The starting design is a 116-residue nanobody aimed at a DUF4298 domain-containing protein from Flavobacteriaceae. All structures and outcomes here are computed rather than measured, with each change judged by how a prediction model rates the interface.

Target sequence: MTYIQVIIEIIKNVNSRIDEQTNLIWTKYDRASDIKSELETDIKDFENGNLEKLEKYSLYFGPTGTFQEISIPNGWGEDFILMANQFDELYEKIKAST

Starting nanobody: QVQLQESGGGLVQAGGSLRLSCAASGNISSNTPLGWYRQAPGKEREFVAGIFSGIPAYADSVKGRFTISRDNAKNTVYLQMNSLKPEDTAVYYCAAYISRARQFYWGQGTQVTVSS

This is the structural model for those sequences.
């Protein structure tokens, strides 16, 4: 798989963990459907080669980022760490090739 | 380096209350997520409550019964546990998430036992 295809799978994994039971209290989102819609739109864009929003995800996976703030109060903070480390590695490779 | 020390566990009857304390030392800021996890025998460790930038978060199973608070001057986080149930029986761990290290730091744990 390409670097961006692996990143898409990581973001799909995050999306799959978010449902109507997800606690969003540390984020700006009021409803799970709002963040899931954002992720699903961006995934489609990435699959079509539009990477304009890719940098936003380096912030979401970063310190105080949205995915940190979702994962911890919902009990998957340790899995978030693994995803964030993999995202950072792949993102650096994409930036280096462009 | 972060060090965490829990205290306040014990044996209590159902309907009772306990207050847990966690003294934190090291490079901890108000933006460091701090909280409590618990692990019952034969189960995975689960999130109980956390506080981040002054905003508490609770697992559904404890919401309305447990209150987390932080004293920044003492670098101490508290868990007030009211209306305790036998299902709350577990080892309770204090935890800090250090974003720069992408790492959780854990205390040694304190036993809470709720008898019926």
């Amino acid at each position: 798989m390409t670097y961006i295809q692996v990143i898409i799978e990581i973001i799909k994994n995050v999306n799959s963990r978010i449902d109507e039971q997800t606690n969003l209290i540390w984020t700006k989102y009021d409803r799970a459907s709002d963040i899931k819609s954002e992720l699903e739109t961006d995934i489609k864009d990435f699959e079509n080669g539009n990477l304009e929003k890719l940098e936003k995800y380096s912030l979401y996976f970063g310190p105080t980022g949205t995915f940190q703030e979702i994962s911890i109060p919902n009990g998957w903070g340790e899995d978030f760490i693994l995803m964030a480390n993999q995202f950072d590695e792949l993102y650096e490779k994409i930036k280096a090739s462009t | 380096q972060v060090q965490l020390q829990e205290s306040g566990g014990g044996l209590v009857q159902a309907g009772g209350s306990l207050r847990l304390s966690c003294a934190a030392s090291g490079n901890i800021s108000s933006n460091t997520p701090l909280g409590w996890y618990r692990q019952a025998p034969g189960k995975e460790r689960e999130f109980v409550a956390g506080i981040f930038s002054g905003i508490p978060a609770y697992a559904d199973s404890v919401k309305g019964r447990f209150t987390i608070s932080r004293d920044n001057a003492k670098n101490t986080v508290y868990l007030q546990m009211n209306s305790l149930k036998p299902e709350d029986t577990a080892v309770y761990y204090c935890a800090a998430y250090i974003s720069r290290a992408r790492q959780f730091y854990w205390g040694q744990g304190t036993q809470v036992t709720v008898s019926s």

Numbering runs sequentially along each chain and follows no antibody scheme. The nanobody's P33 (CDR1) and F52, I55 and A57 (CDR2) gather around W26 on a target loop. In CDR3, Y97, R102 and F104 lie against the target's helices, while S99 meets target P63. From the framework, F47 rests on target P73 and R45 forms a salt bridge with target E78. Each mutant is built from and compared with the working design, the best one so far.

## Position 57

What happens with A to L at position 57?

Predicted binding is greatly reduced. The nanobody's A57 rests its methyl group against target W26, and with leucine the model finds no reliable way to dock the pair. The spot probably has too little room for a longer, branched side chain.

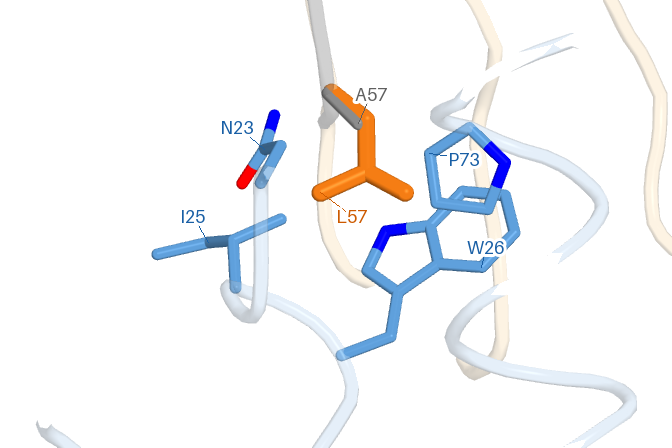
A to L at position 57, laid onto the earlier pose near target I25, W26 and P73, with the old side chain gray, the new one orange and the target's residues blue. In every panel, a dashed line is a polar contact in that particular model; the text counts only contacts that most of the models share.

## Positions 55, 97, 99 and 104

How does a mutant fare with I to L at position 55, Y to R at 97, S to N at 99 and F to L at 104?

It ranks far lower, and its placement is uncertain. The original I55 packs on target W26 and makes a backbone hydrogen bond to it, and S99 touches P63. Y97 and F104 both cover target I81. Putting a charge on that greasy surface while removing both rings may be costly, but no single swap can be blamed.

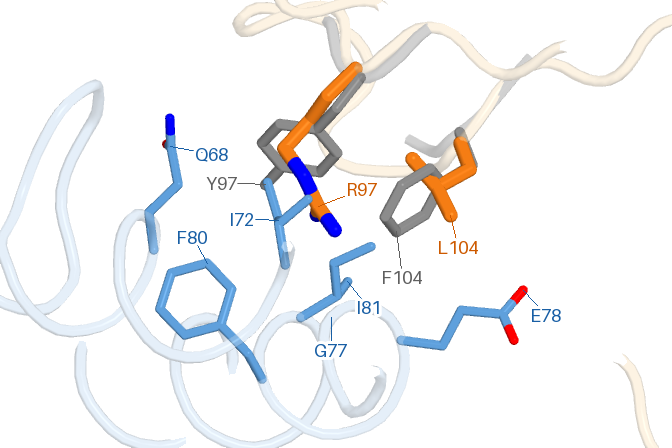
Y to R at position 97 and F to L at 104, laid onto the earlier pose near target Q68, I72 and I81.

## Position 33

What does P to G at position 33 do?

The mutant is predicted to bind much worse. Proline's ring fits against target W26 and I72. Glycine has no side chain to offer them and makes the backbone more flexible, and either effect could explain why no dependable complex emerges.

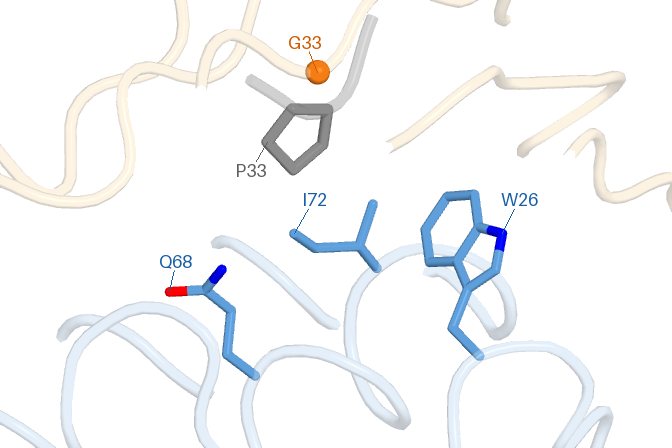
P to G at position 33, with target W26, Q68 and I72.

## Position 102

What follows from R to P at position 102?

Predicted binding drops steeply, leaving no trustworthy pose. The nanobody's R102 hydrogen-bonds to the target backbone at F61 and A84, packs on A84, hydrogen-bonds to N85 and forms a salt bridge with D88. Proline has neither the reach nor the donors and charge for that network, and it may also bend CDR3.

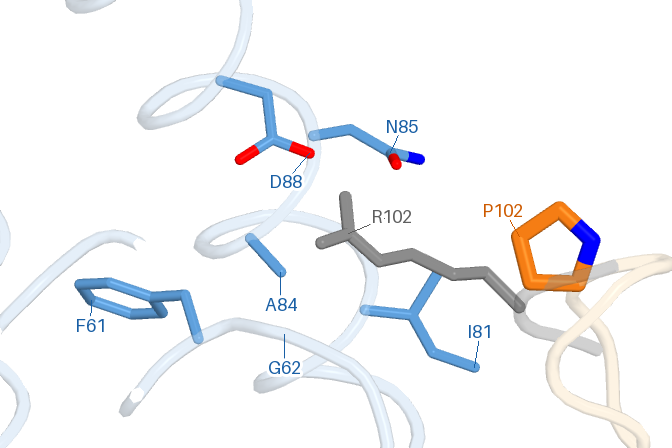
R to P at position 102, laid onto the earlier pose near target F61, A84, N85 and D88.

## Position 97

Where does Y to N at position 97 rank?

It falls far below the working design. Tyrosine spreads its ring over target Q68, I72 and I81, whereas the asparagine mutant cannot be placed with confidence. A short polar side chain probably covers the isoleucines poorly.

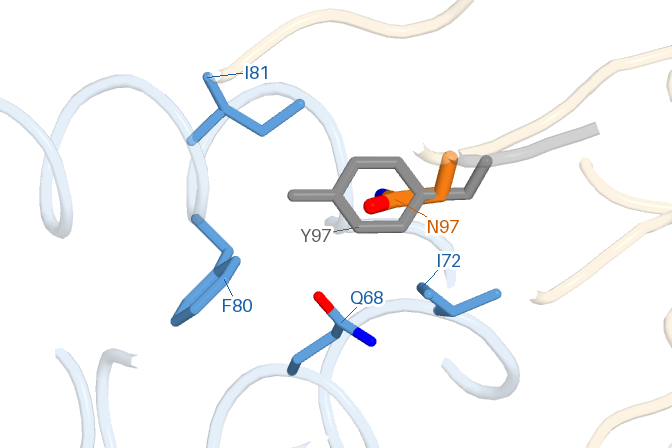
Y to N at position 97, with target Q68, I72 and I81.

## Positions 52, 57, 97 and 104

What comes of F to W at position 52, A to D at 57, Y to E at 97 and F to M at 104?

Predicted binding is sharply reduced, with no settled pose. The original F52 packs on target W26 and E69, and F104 on G77, E78 and I81. The new acids take positions that faced the nonpolar W26, I72 and I81, on a target whose site already carries several acids. That mismatch is plausible, though its effect cannot be separated from the other swaps.

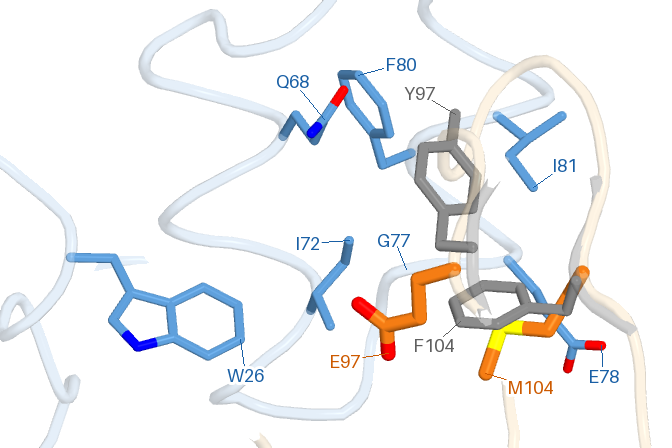
Y to E at position 97 and F to M at 104, laid onto the earlier pose near target I72, E78 and I81.

## Positions 51, 52, 56 and 57

What is the effect of I to F at position 51, F to V at 52, P to F at 56 and A to F at 57?

This mutant ranks much lower. The nanobody's I51 only grazes target W26, and P56 only brushes I25 and W26. Adding rings there and at 57, while shrinking 52, yields no credible complex. Crowding around W26 would fit the leucine result at 57, but a reshaped CDR2 is also possible.

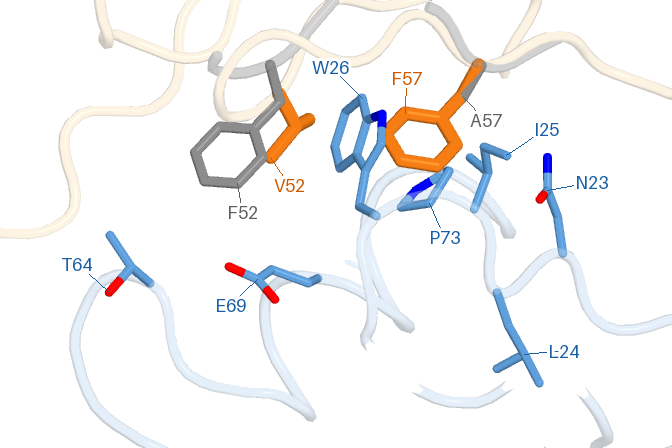
A to F at position 57 and F to V at 52, laid onto the earlier pose near target I25, W26 and E69.

## Positions 52, 56, 57 and 103

How do F to V at position 52, P to I at 56, A to Y at 57 and Q to L at 103 play out?

The combination is predicted to bind far worse, and its docking is unresolved. The nanobody's Q103 makes only glancing contact with target I81, and the other swaps all border W26. Individual effects are unknown, but every replacement for A57 has been larger, and each has come with a steep fall.

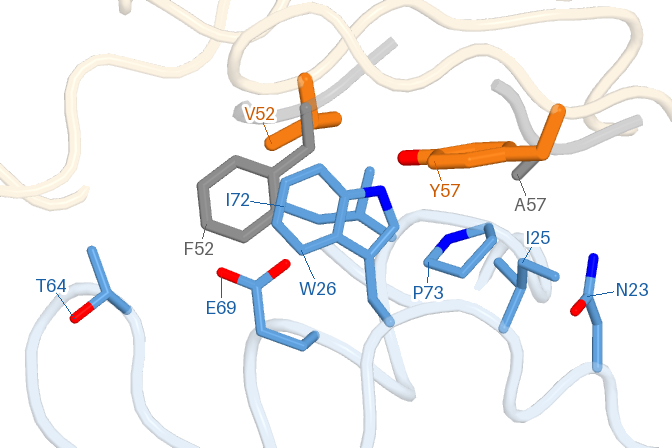
A to Y at position 57 and F to V at 52, with target I25, W26, E69 and P73.

## Position 102

What about R to L at position 102?

Predicted binding is heavily reduced, and the model cannot settle on a pose. Leucine could in principle pack on target A84, but its side chain offers no hydrogen bonds and no charge for D88. It lacks proline's backbone constraint, so the missing arginine is the likelier explanation for both results.

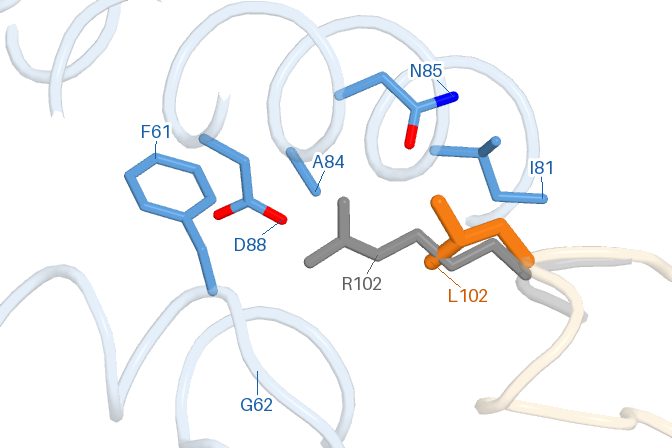
R to L at position 102, laid onto the earlier pose near target F61, A84, N85 and D88.

## Position 50

What does G to L at position 50 bring?

The mutant ranks far lower. Glycine scarcely reaches target W26, while leucine packs against it. Elsewhere, the nanobody's F47 gains target G75, A57 gains P73 and R102 gains I81, but P33 loses I72. The added bulk seems to shift the fit, and the new contacts do not translate into a better prediction.

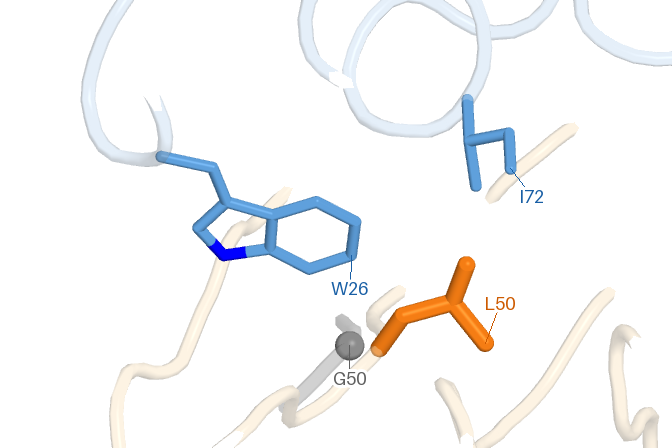
G to L at position 50, with target W26 and I72.

## Position 97

How does Y to F at position 97 compare?

Predicted binding is improved, and this mutant becomes the working design. Phenylalanine keeps tyrosine's packing on target Q68, I72 and I81, and the nanobody's R102 now also packs on I81. Only a hydroxyl is removed. Together with the asparagine result, this suggests that the patch suits a large, wholly nonpolar ring.

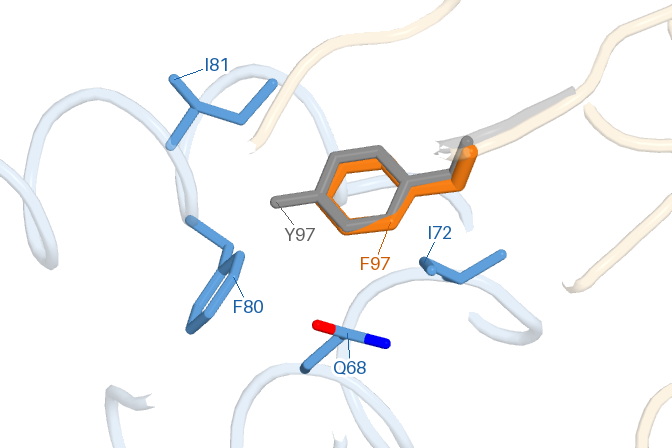
Y to F at position 97, with target Q68, I72, F80 and I81.

## Positions 33, 52, 99 and 102

What results from P to A at position 33, F to K at 52, S to A at 99 and R to K at 102?

The mutant is predicted to bind much worse. K52 keeps the packing on target W26 and E69 and adds a salt bridge to E69. However, A33 holds W26 but loses I72, and A99 holds P63 but lacks the hydrogen bond to Q68 that serine makes in the working design.

K102 retains the A84 packing and the D88 salt bridge, but gives up I81 and the hydrogen bonds to F61, A84 and N85. Lysine thus copies arginine's charge without its network, although the fall cannot be assigned to one swap.

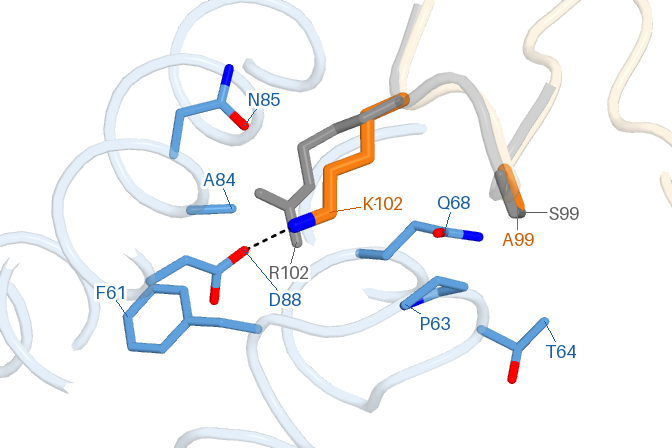
R to K at position 102 and S to A at 99, with target F61, P63, Q68, N85 and D88.

## Position 52

What happens with F to N at position 52?

It ranks higher and takes over as the working design, with F97 retained. Asparagine still packs on target W26, and it hydrogen-bonds to E69 where phenylalanine only leaned against it. An amide is probably a better neighbor for that carboxylate than a nonpolar ring. The earlier W, V and K came with other swaps, so their own merits remain unknown.

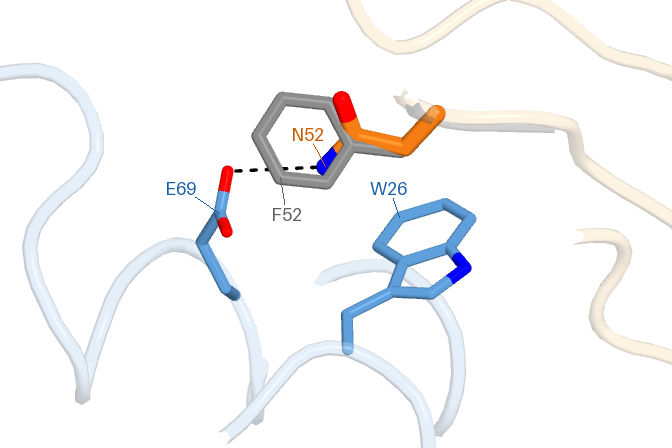
F to N at position 52, with target W26 and E69.

## Position 102

Where does R to N at position 102 leave the design?

Predicted binding is greatly reduced, and no convincing complex forms. Asparagine can donate hydrogen bonds, but it is neutral and probably too short to link target F61, A84, N85 and D88 as arginine does. Polarity alone appears insufficient.

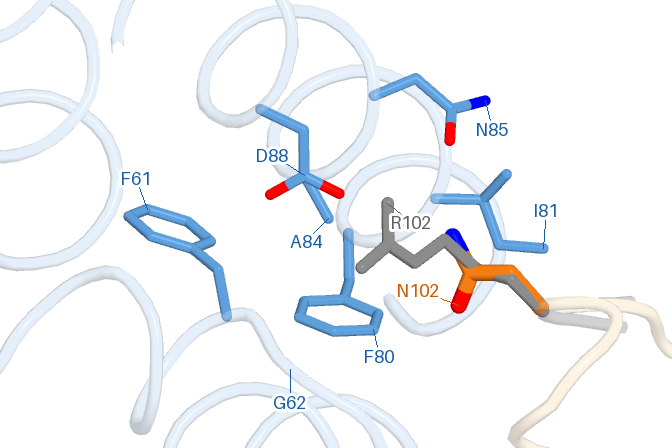
R to N at position 102, laid onto the earlier pose near target F61, A84, N85 and D88.

## Position 104

What does F to Y at position 104 do?

This mutant ranks well below the working design, a large drop. Tyrosine stays against target G77 and E78 but loses phenylalanine's contact with I81. The hydroxyl may push the ring out of place, echoing the preference for F over Y at position 97.

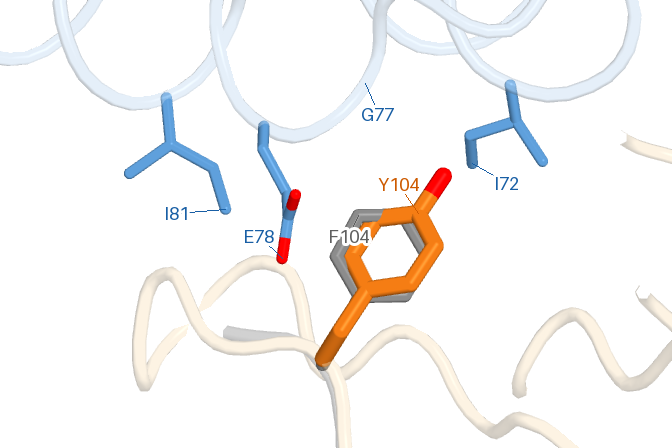
F to Y at position 104, with target I72, G77, E78 and I81.

## Positions 33, 34, 53 and 101

How does a mutant fare with P to I at position 33, L to M at 34, S to R at 53 and A to E at 101?

It is predicted to bind better, and all four swaps enter the working design. I33 packs on target W26 and I72 as proline did, so a proline ring is not essential there. R53 forms a salt bridge with target E69, whereas serine had no consistent contact. Positions 34 and 101 make no lasting contact before or after. The salt bridge is a plausible contributor, but no mutant tests it alone.

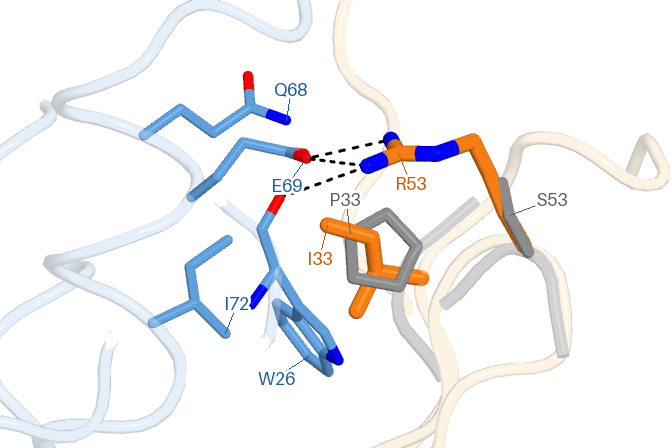
P to I at position 33 and S to R at 53, with target W26, Q68, E69 and I72.

## What this target wants

That last mutant is the best overall, ranking far above the start with a confidently predicted interface. It carries I33, M34, N52, R53, F97 and E101.

Final nanobody: QVQLQESGGGLVQAGGSLRLSCAASGNISSNTIMGWYRQAPGKEREFVAGINRGIPAYADSVKGRFTISRDNAKNTVYLQMNSLKPEDTAVYYCAAFISRERQFYWGQGTQVTVSS

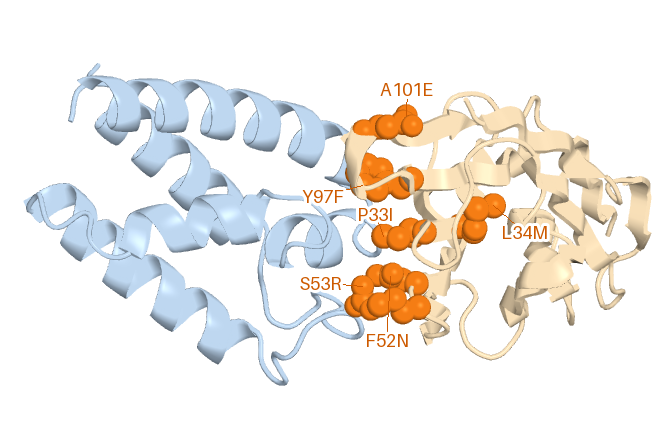
The whole final complex, with the target pale blue, the nanobody pale orange and the side chains that differ from the start as orange spheres.

The predictions favor nonpolar cover for target I72 and I81, supplied by phenylalanines at nanobody positions 97 and 104. Around target W26, they favor a side chain at 33 that also reaches I72, with small residues at 50 and 57. I55 keeps its backbone hydrogen bond to W26, and F47 rests on I72 and P73.

At the polar parts of the site, they favor arginine at 102, whose reach, charge and hydrogen bonds tie together target F61, A84, N85 and D88. The best design also meets target E69 with N52 and R53, Q68 with S99, and E78 with R45.

The changes to avoid, by these predictions, are replacing R102, putting polar groups at 97 or 104, stripping the side chain from 33, and adding bulk at 50 or 57.